# Design review of a minibinder against a Lutibacter DsbD domain protein

A loop cysteine, its backbone open to hydrogen bonding, marked the site on this target, a protein-disulfide reductase DsbD domain-containing protein from Lutibacter. All structures and all gains, losses and ties described here were computed, not measured.

Target sequence, possibly a single domain: MFKHIVTVVAFLVATYVVQSQETTIKLDAPNHMNPVSVGAIIIDGDLPGEKTVLIKTDIMNGYHIYAYVPSGEAYINSELGIDVIKGVELVGEWEKSAPQTYPGKNHLLIYKNESTFKHKIQVGKEVTKGTKIKCWIYYQCCDARICFPPKKKEIELTL

Starting 64-residue minibinder: NEREEKIRFFRRILKRIRKKHGGKLTPAQYIALLPEEAEKNGYDFPVGGAFSIEEIEIIKEILQ

Backbone model:
Amino acid sequence: MFKHIVTVVAFLVATYVVQSQETTIKLDAPNHMNPVSVGAIIIDGDLPGEKTVLIKTDIMNGYHIYAYVPSGEAYINSELGIDVIKGVELVGEWEKSAPQTYPGKNHLLIYKNESTFKHKIQVGKEVTKGTKIKCWIYYQCCDARICFPPKKKEIELTL
Amino acid sequence: NEREEKIRFFRRILKRIRKKHGGKLTPAQYIALLPEEAEKNGYDFPVGGAFSIEEIEIIKEILQ
């Protein structure tokens, strides 16, 4: 005669419905007057205060922005930023869509069509829920014949 | 000719920008500042503030 000790292993099979918190960035369709459509969201991470800022661009066919322009060229590199506030720290580096070589000018790298740009942040507990923070992209849009003046598009996000 | 006139115009405008900013700028920095300064000095943009690729290459040539 023996006794069974039933250890209840609470078996959290995380049936992970990964609710994709990016779920959708809804962008206005780009057009000839506004060929670079930009949107952004915040995605919550696994640990408290961990978040990711995601910027998405949708660029009209025939247009591009620059991912890399070497010194001495007269085109403008795209720049990305997050205007940090007290209690918010940037973690790591920007994670960017793979750029493409510009046809006929192999020293230039471009983004065209859809691109995404991600940066991790750590939000301290002293930061009030609902606090606003800005992210932005600074870019020069060109087609095969002309280049527009550079623009900065800022998006306000809620922590 | 028209190209020579553009070269003379852009040389003049680039000097104005350099003077305003107290020093040397990169070609990219000049391109960022040029549309406003050129417009103030009577440049007629066929597409609002946009330069042709040929104009950008002229500007790069001047700055070399």

The binder's Phe51 and Ile53 formed backbone-to-backbone hydrogen bonds with that cysteine, Cys147, and with target Arg145, respectively. Binder helices 2 and 3 also lay against a second target loop, Gly72 to Ile76. Every swap below was made in the binder, with the starting design as the first lead.

Variant 1. G49W replaced a loop glycine that grazed target Cys147 and Pro149, and K60H a helix 3 lysine salt-bridged to target Glu73. Adding both was predicted to make binding far weaker. No reliable pose emerged, perhaps because of the tryptophan's bulk or the lost charge.

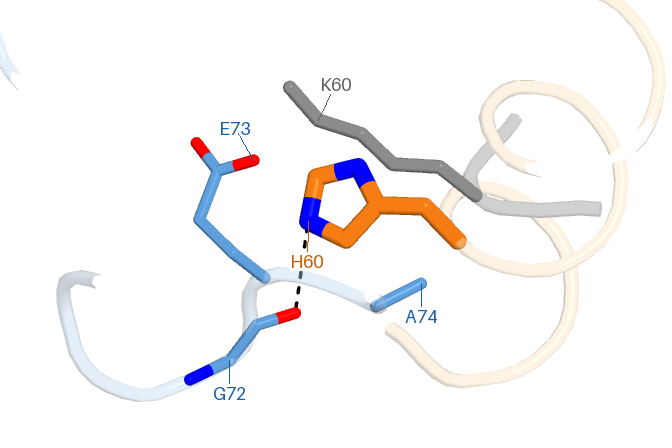
K60H near target Gly72, Glu73 and Ala74, with the old side chain gray, the new one orange and the target's residues blue. In every panel, a dashed line is a polar contact in that particular model; the text counts only contacts that most of the models share.

Variant 2. I31V shortened a helix 2 residue resting on target Ala74, while S52T altered a loop serine that skimmed target Arg145 and Ile146. Following these swaps, modelled binding was essentially unaltered, and neither was kept. Both positions retained their contacts, as might be expected of conservative changes.

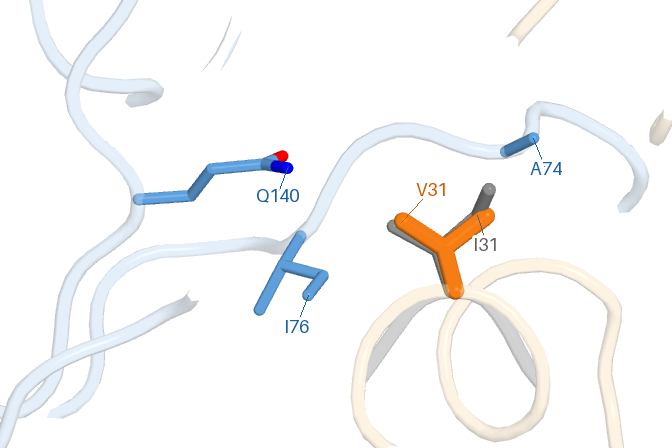
I31V beside target Ala74, Ile76 and Gln140.

Variant 3. P27Y replaced a helix 2 proline lying against target Gly72 and Ala74. It seemed to leave predicted affinity intact and was set aside. The tyrosine met target Ala74 and Ile76 and hydrogen-bonded to the Ala74 backbone, but binder Ile31 and Ile56 lost their packing on Ala74, so gains and losses may have cancelled.

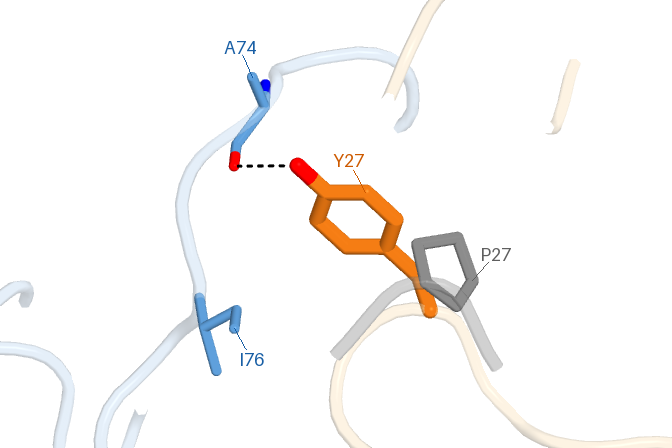
P27Y with target Ala74 and Ile76, the old binder overlaid on the new pose.

Variant 4. I13R changed a helix 1 residue with no lasting target contact, and P35F a helix 2 proline touching target Pro149. The computed binding call was an improvement, making this the current lead. Phe35 covered target Phe148, Pro149 and Pro150, although binder Val47 lost its packing. Aromatic rings stack well on prolines and Arg13 made no steady contact, so Phe35 seemed the likelier cause, though it was not tested alone.

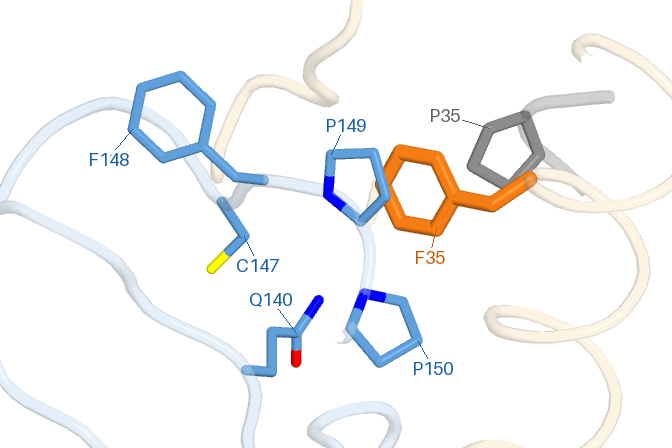
P35F with target Gln140 and Cys147 to Pro150.

Variant 5. I31Y enlarged a residue now touching target Ala74 and Ile76, and I53P replaced the helix 3 backbone partner of target Arg145. The model said the pair greatly weakened the interface. It found no dependable placement. Proline lacks an amide hydrogen and could have disrupted the backbone pairing, or tyrosine may not have fitted.

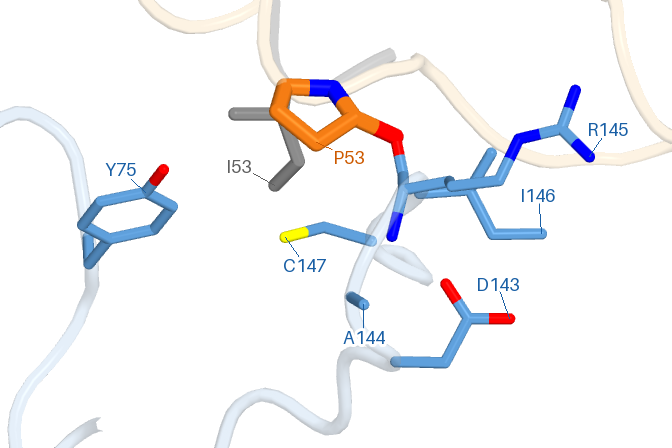
I53P with target Tyr75 and Asp143 to Cys147.

Variant 6. P27Y returned, this time on the current lead, where Pro27 touched target Ala74. The change helped predicted binding and was carried forward. Tyr27 lay on target Gly72, and binder Val47 regained target Ile146, while binder Glu57 lost its hydrogen bond to target Tyr75. Glycine leaves its backbone accessible to a flat ring, and the contrast with variant 3 suggested that this fit depended on the swaps made in between.

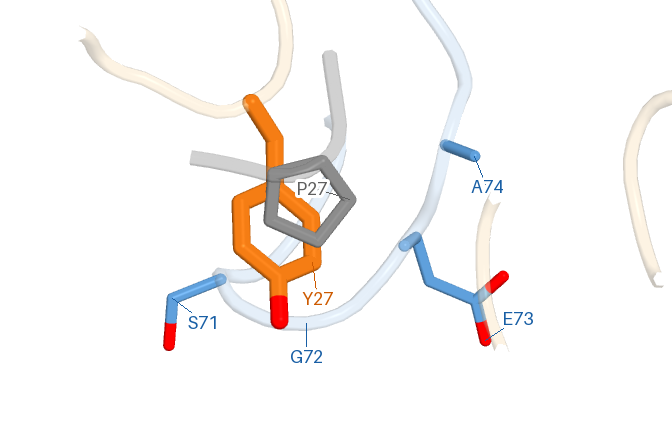
P27Y alongside target Ser71 to Ala74.

Variant 7. I31L altered the contact with target Ala74 and Ile76, and F35V replaced the ring over target Phe148 to Pro150. Adding these swaps was expected to make binding much weaker. Leu31 moved to target Pro150 and Val35 reached only Pro149, while binder Tyr27 shifted to target Ala74 and Ile76. Helix 2 had apparently slid out of position.

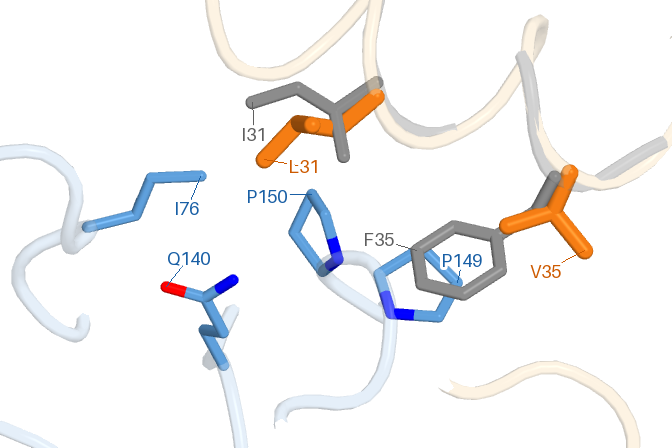
I31L and F35V with target Ile76, Gln140, Pro149 and Pro150, the old binder overlaid on the new pose.

Variant 8. A32G changed a helix 2 alanine that brushed target Ile76, Tyr138 and Pro150, and K60R the partner of target Glu73. Afterward, computed binding was sharply reduced. Arg60 lay along target Gly72 to Ala74 and bonded to the Gly72 backbone, but formed no salt bridge. That loss, or glycine loosening the helix, could have been responsible.

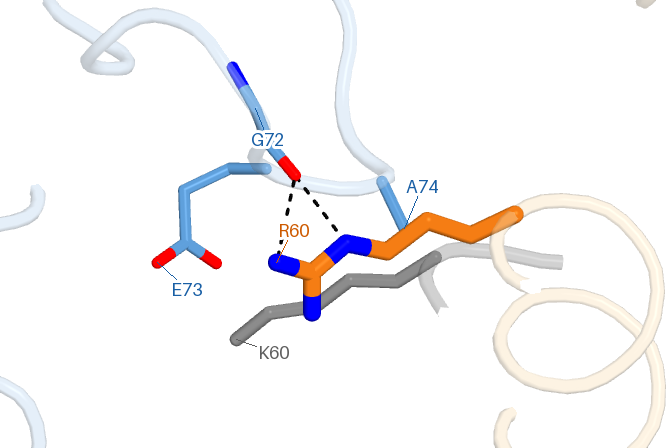
K60R with target Gly72, Glu73 and Ala74.

Variant 9. Y27P removed the ring on target Gly72, and I31V trimmed the side chain on target Ala74 and Ile76. Predicted affinity seemed about the same, so the current lead stood. Pro27 touched Gly72 and Ala74, while Val31 made only glancing contact. The contacts did not explain why undoing variant 6 cost so little here.

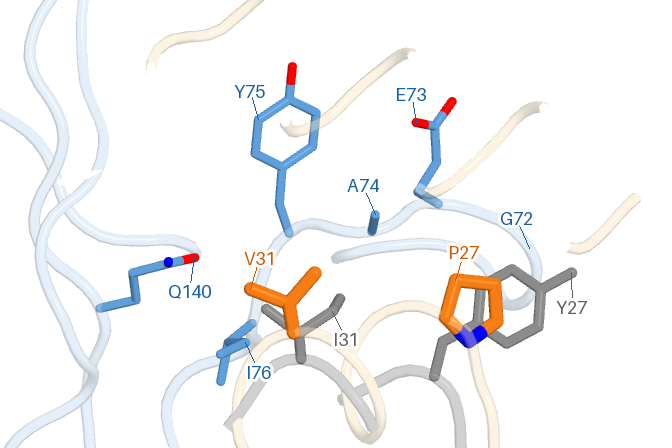
I31V and Y27P with target Gly72 to Ile76 and Gln140.

Variant 10. F35P replaced the ring on target Phe148 to Pro150, and G48N a loop glycine that grazed Phe148. The modelled call was binding far weaker than the current lead's. Pro35 held only target Pro149, and Asn48 found no steady partner. Reduced coverage was a plausible cause, though the loop may also have needed glycine's flexibility.

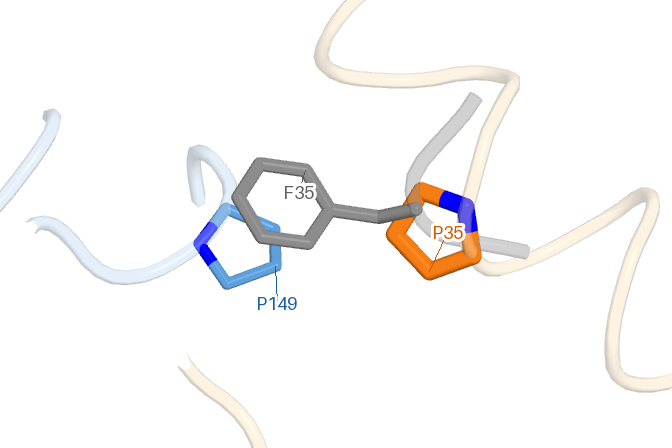
F35P with target Pro149, the old binder overlaid on the new pose.

Variant 11. I31L and F35I changed the residues lying on target Ala74 and Ile76 and on Phe148 to Pro150, respectively. According to the model, they severely weakened the interface. As in variant 7, Leu31 went to target Pro150 and position 35 kept only Pro149, suggesting that hydrophobicity without the matching shape was insufficient.

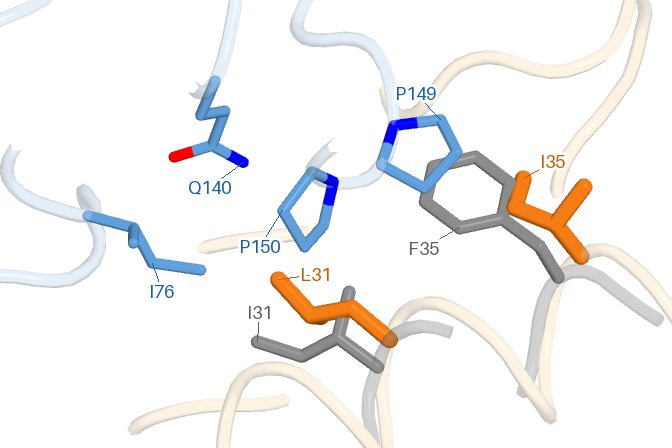
I31L and F35I with target Ile76, Gln140, Pro149 and Pro150, the old binder overlaid on the new pose.

Variant 12. F35L exchanged the same ring over target Phe148 to Pro150, while I56V shortened a helix 3 residue touching target Ala74, Tyr75 and Cys147. The change badly hurt predicted binding. No credible pose remained, possibly because two packing points shrank at once, one of which spanned both target loops.

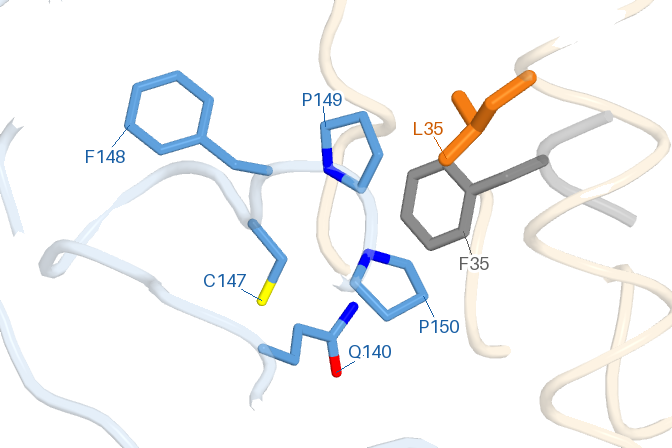
F35L with target Gln140 and Cys147 to Pro150.

Variant 13. I31V, at the contact with target Ala74 and Ile76, came with F35Y, over target Phe148 to Pro150. Following these swaps, modelled binding was enhanced, and both entered the current lead. Each position kept its packing, and Tyr35 added hydrogen bonds to target Gln140 and the backbone of Cys147 and Phe148. The hydroxyl probably satisfied polar groups beside the hydrophobic patch, although Val31 may have contributed too.

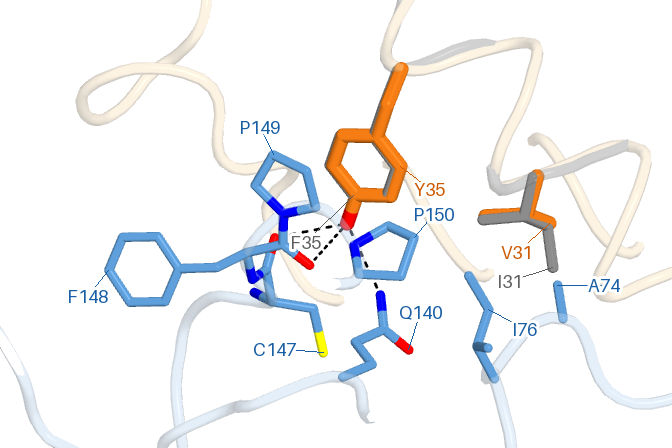
F35Y and I31V with target Ala74, Ile76, Gln140 and Cys147 to Pro150.

Variant 14. Y35P removed that ring and its hydrogen bonds, and E39L changed a helix 2 residue without steady target contact. The pair appeared to diminish computed affinity greatly. Pro35 touched only target Pro149, Leu39 gained no partner, and binder Tyr27 left target Gly72. This resembled variant 10 and hinted that the ring at 35 helped seat the helix.

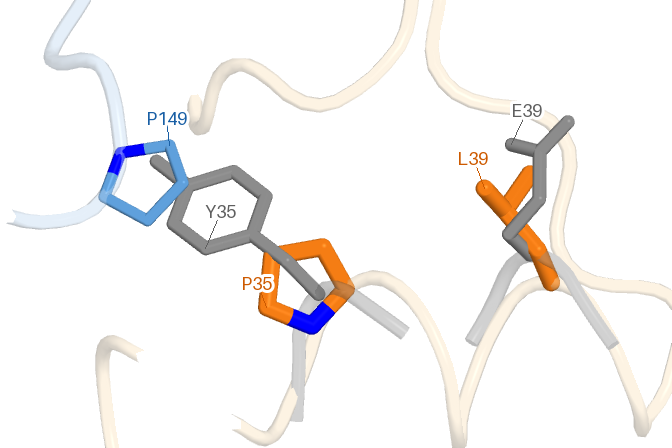
Y35P and E39L with target Pro149, the old binder overlaid on the new pose.

Variant 15. I53E replaced the isoleucine that packed against target Arg145 and paired with its backbone, and Q64T the terminal residue just reaching target Gly72. The predicted call was much weaker binding. The binder could not be placed reliably. Despite its complementary charge, glutamate may have been a poor substitute for nonpolar packing along the arginine.

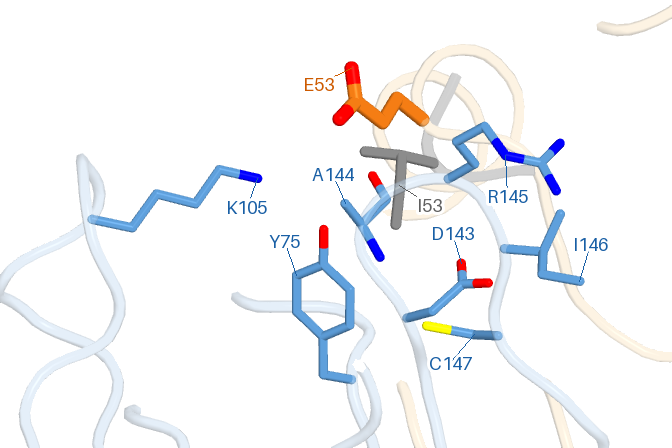
I53E overlaid on the earlier pose, with target Tyr75, Lys105 and Asp143 to Cys147.

Variant 16. Y35K replaced the ring on target Phe148 to Pro150, and F51L the loop residue backbone-paired with target Cys147. The model reported a greatly weakened interface. It gave no trustworthy pose. Lysine probably suited the nonpolar patch poorly, and Phe51 may have supported its own loop.

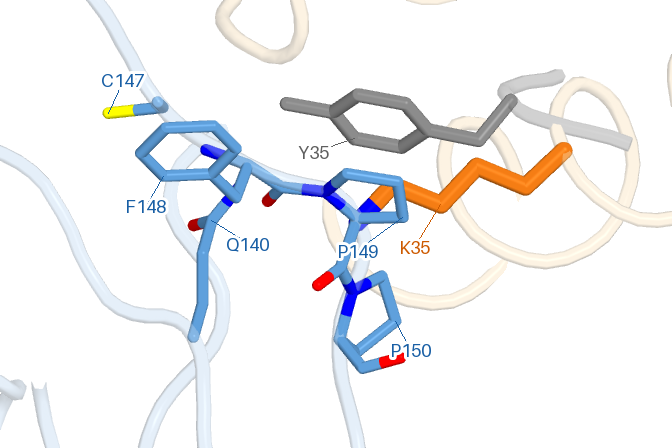
Y35K overlaid on the earlier pose, with target Gln140 and Cys147 to Pro150.

Variant 17. V31A cut back the side chain on target Ala74 and Ile76, and S52E changed the serine skimming target Arg145 and Ile146. The change hurt computed binding severely. Glu52 gained a salt bridge to Arg145, but Ala31 scarcely reached the target, and binder Tyr35 lost its bonds to target Gln140 and Cys147. Position 31 may have needed enough bulk to keep the tyrosine aligned.

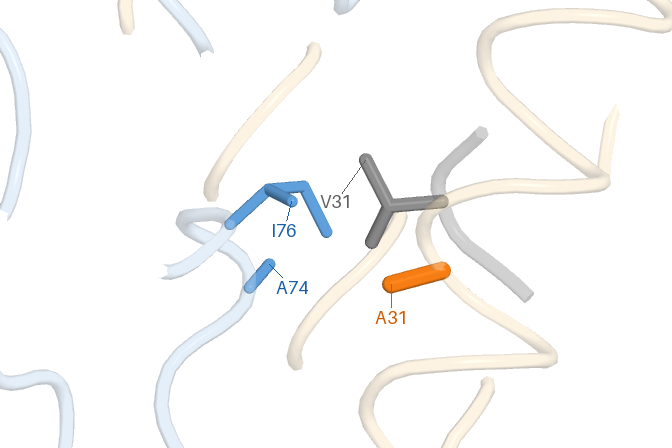
V31A with target Ala74 and Ile76.

Variant 18. Y27K replaced the ring on target Gly72, and A32L enlarged the alanine brushing target Ile76, Tyr138 and Pro150. Adding them was predicted to make binding weaker. Lys27 bonded to the backbone of target Ser71 and Gly72, and Leu32 pressed on Pro150. The new contacts alone did not account for the decline.

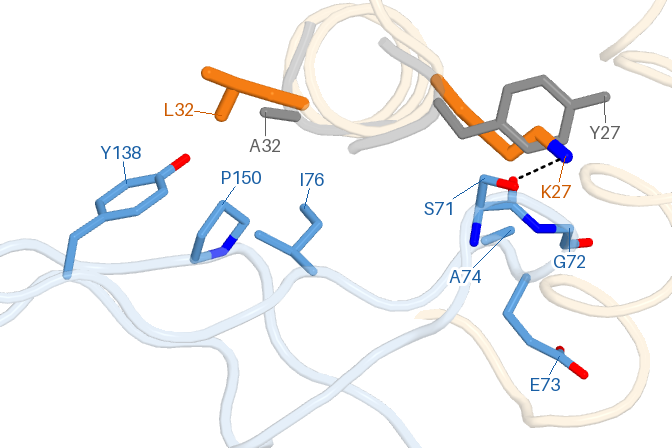
Y27K and A32L with target Ser71 to Ala74, Ile76, Tyr138 and Pro150.

The best design was variant 13, carrying I13R, P27Y, I31V and P35Y. Its interface was confidently modelled, and its predicted binding was far better than the starting design's.

Final sequence: NEREEKIRFFRRRLKRIRKKHGGKLTYAQYVALLYEEAEKNGYDFPVGGAFSIEEIEIIKEILQ

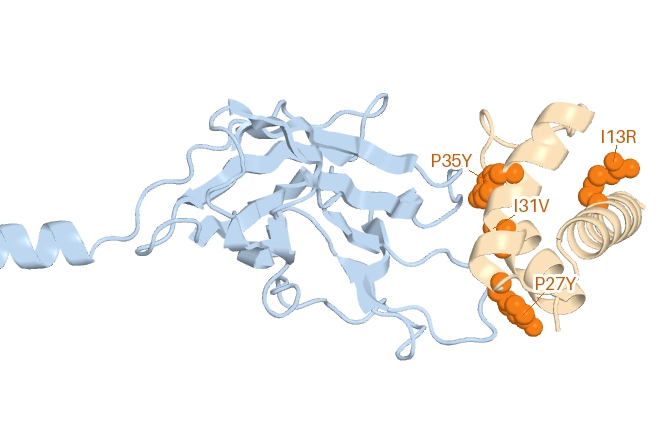
The final complex, with the target pale blue, the binder pale orange and side chains that differ from the start as orange spheres.

Overall, the predictions favored an aromatic ring at binder position 35, preferably tyrosine, covering target Phe148 to Pro150 and bonding to Gln140 and the nearby backbone. They favored valine or isoleucine at 31 against target Ala74 and Ile76. Tyrosine at 27 helped when it lay on target Gly72, though proline paired with Val31 did about as well. Arg13 had no evident interface role.

Every lead also kept the backbone bonds from binder Phe51 and Ile53, the nonpolar Ile56 between the target loops, and Lys60 paired with target Glu73. The predictions disfavored variants with a nonaromatic residue at 35, with leucine, tyrosine or alanine at 31, with proline or glutamate at 53, or with replacements for binder Ala32, Gly48, Gly49, Phe51, Ile56 or Lys60. All of those came from paired swaps, so the cost of each alone remained uncertain.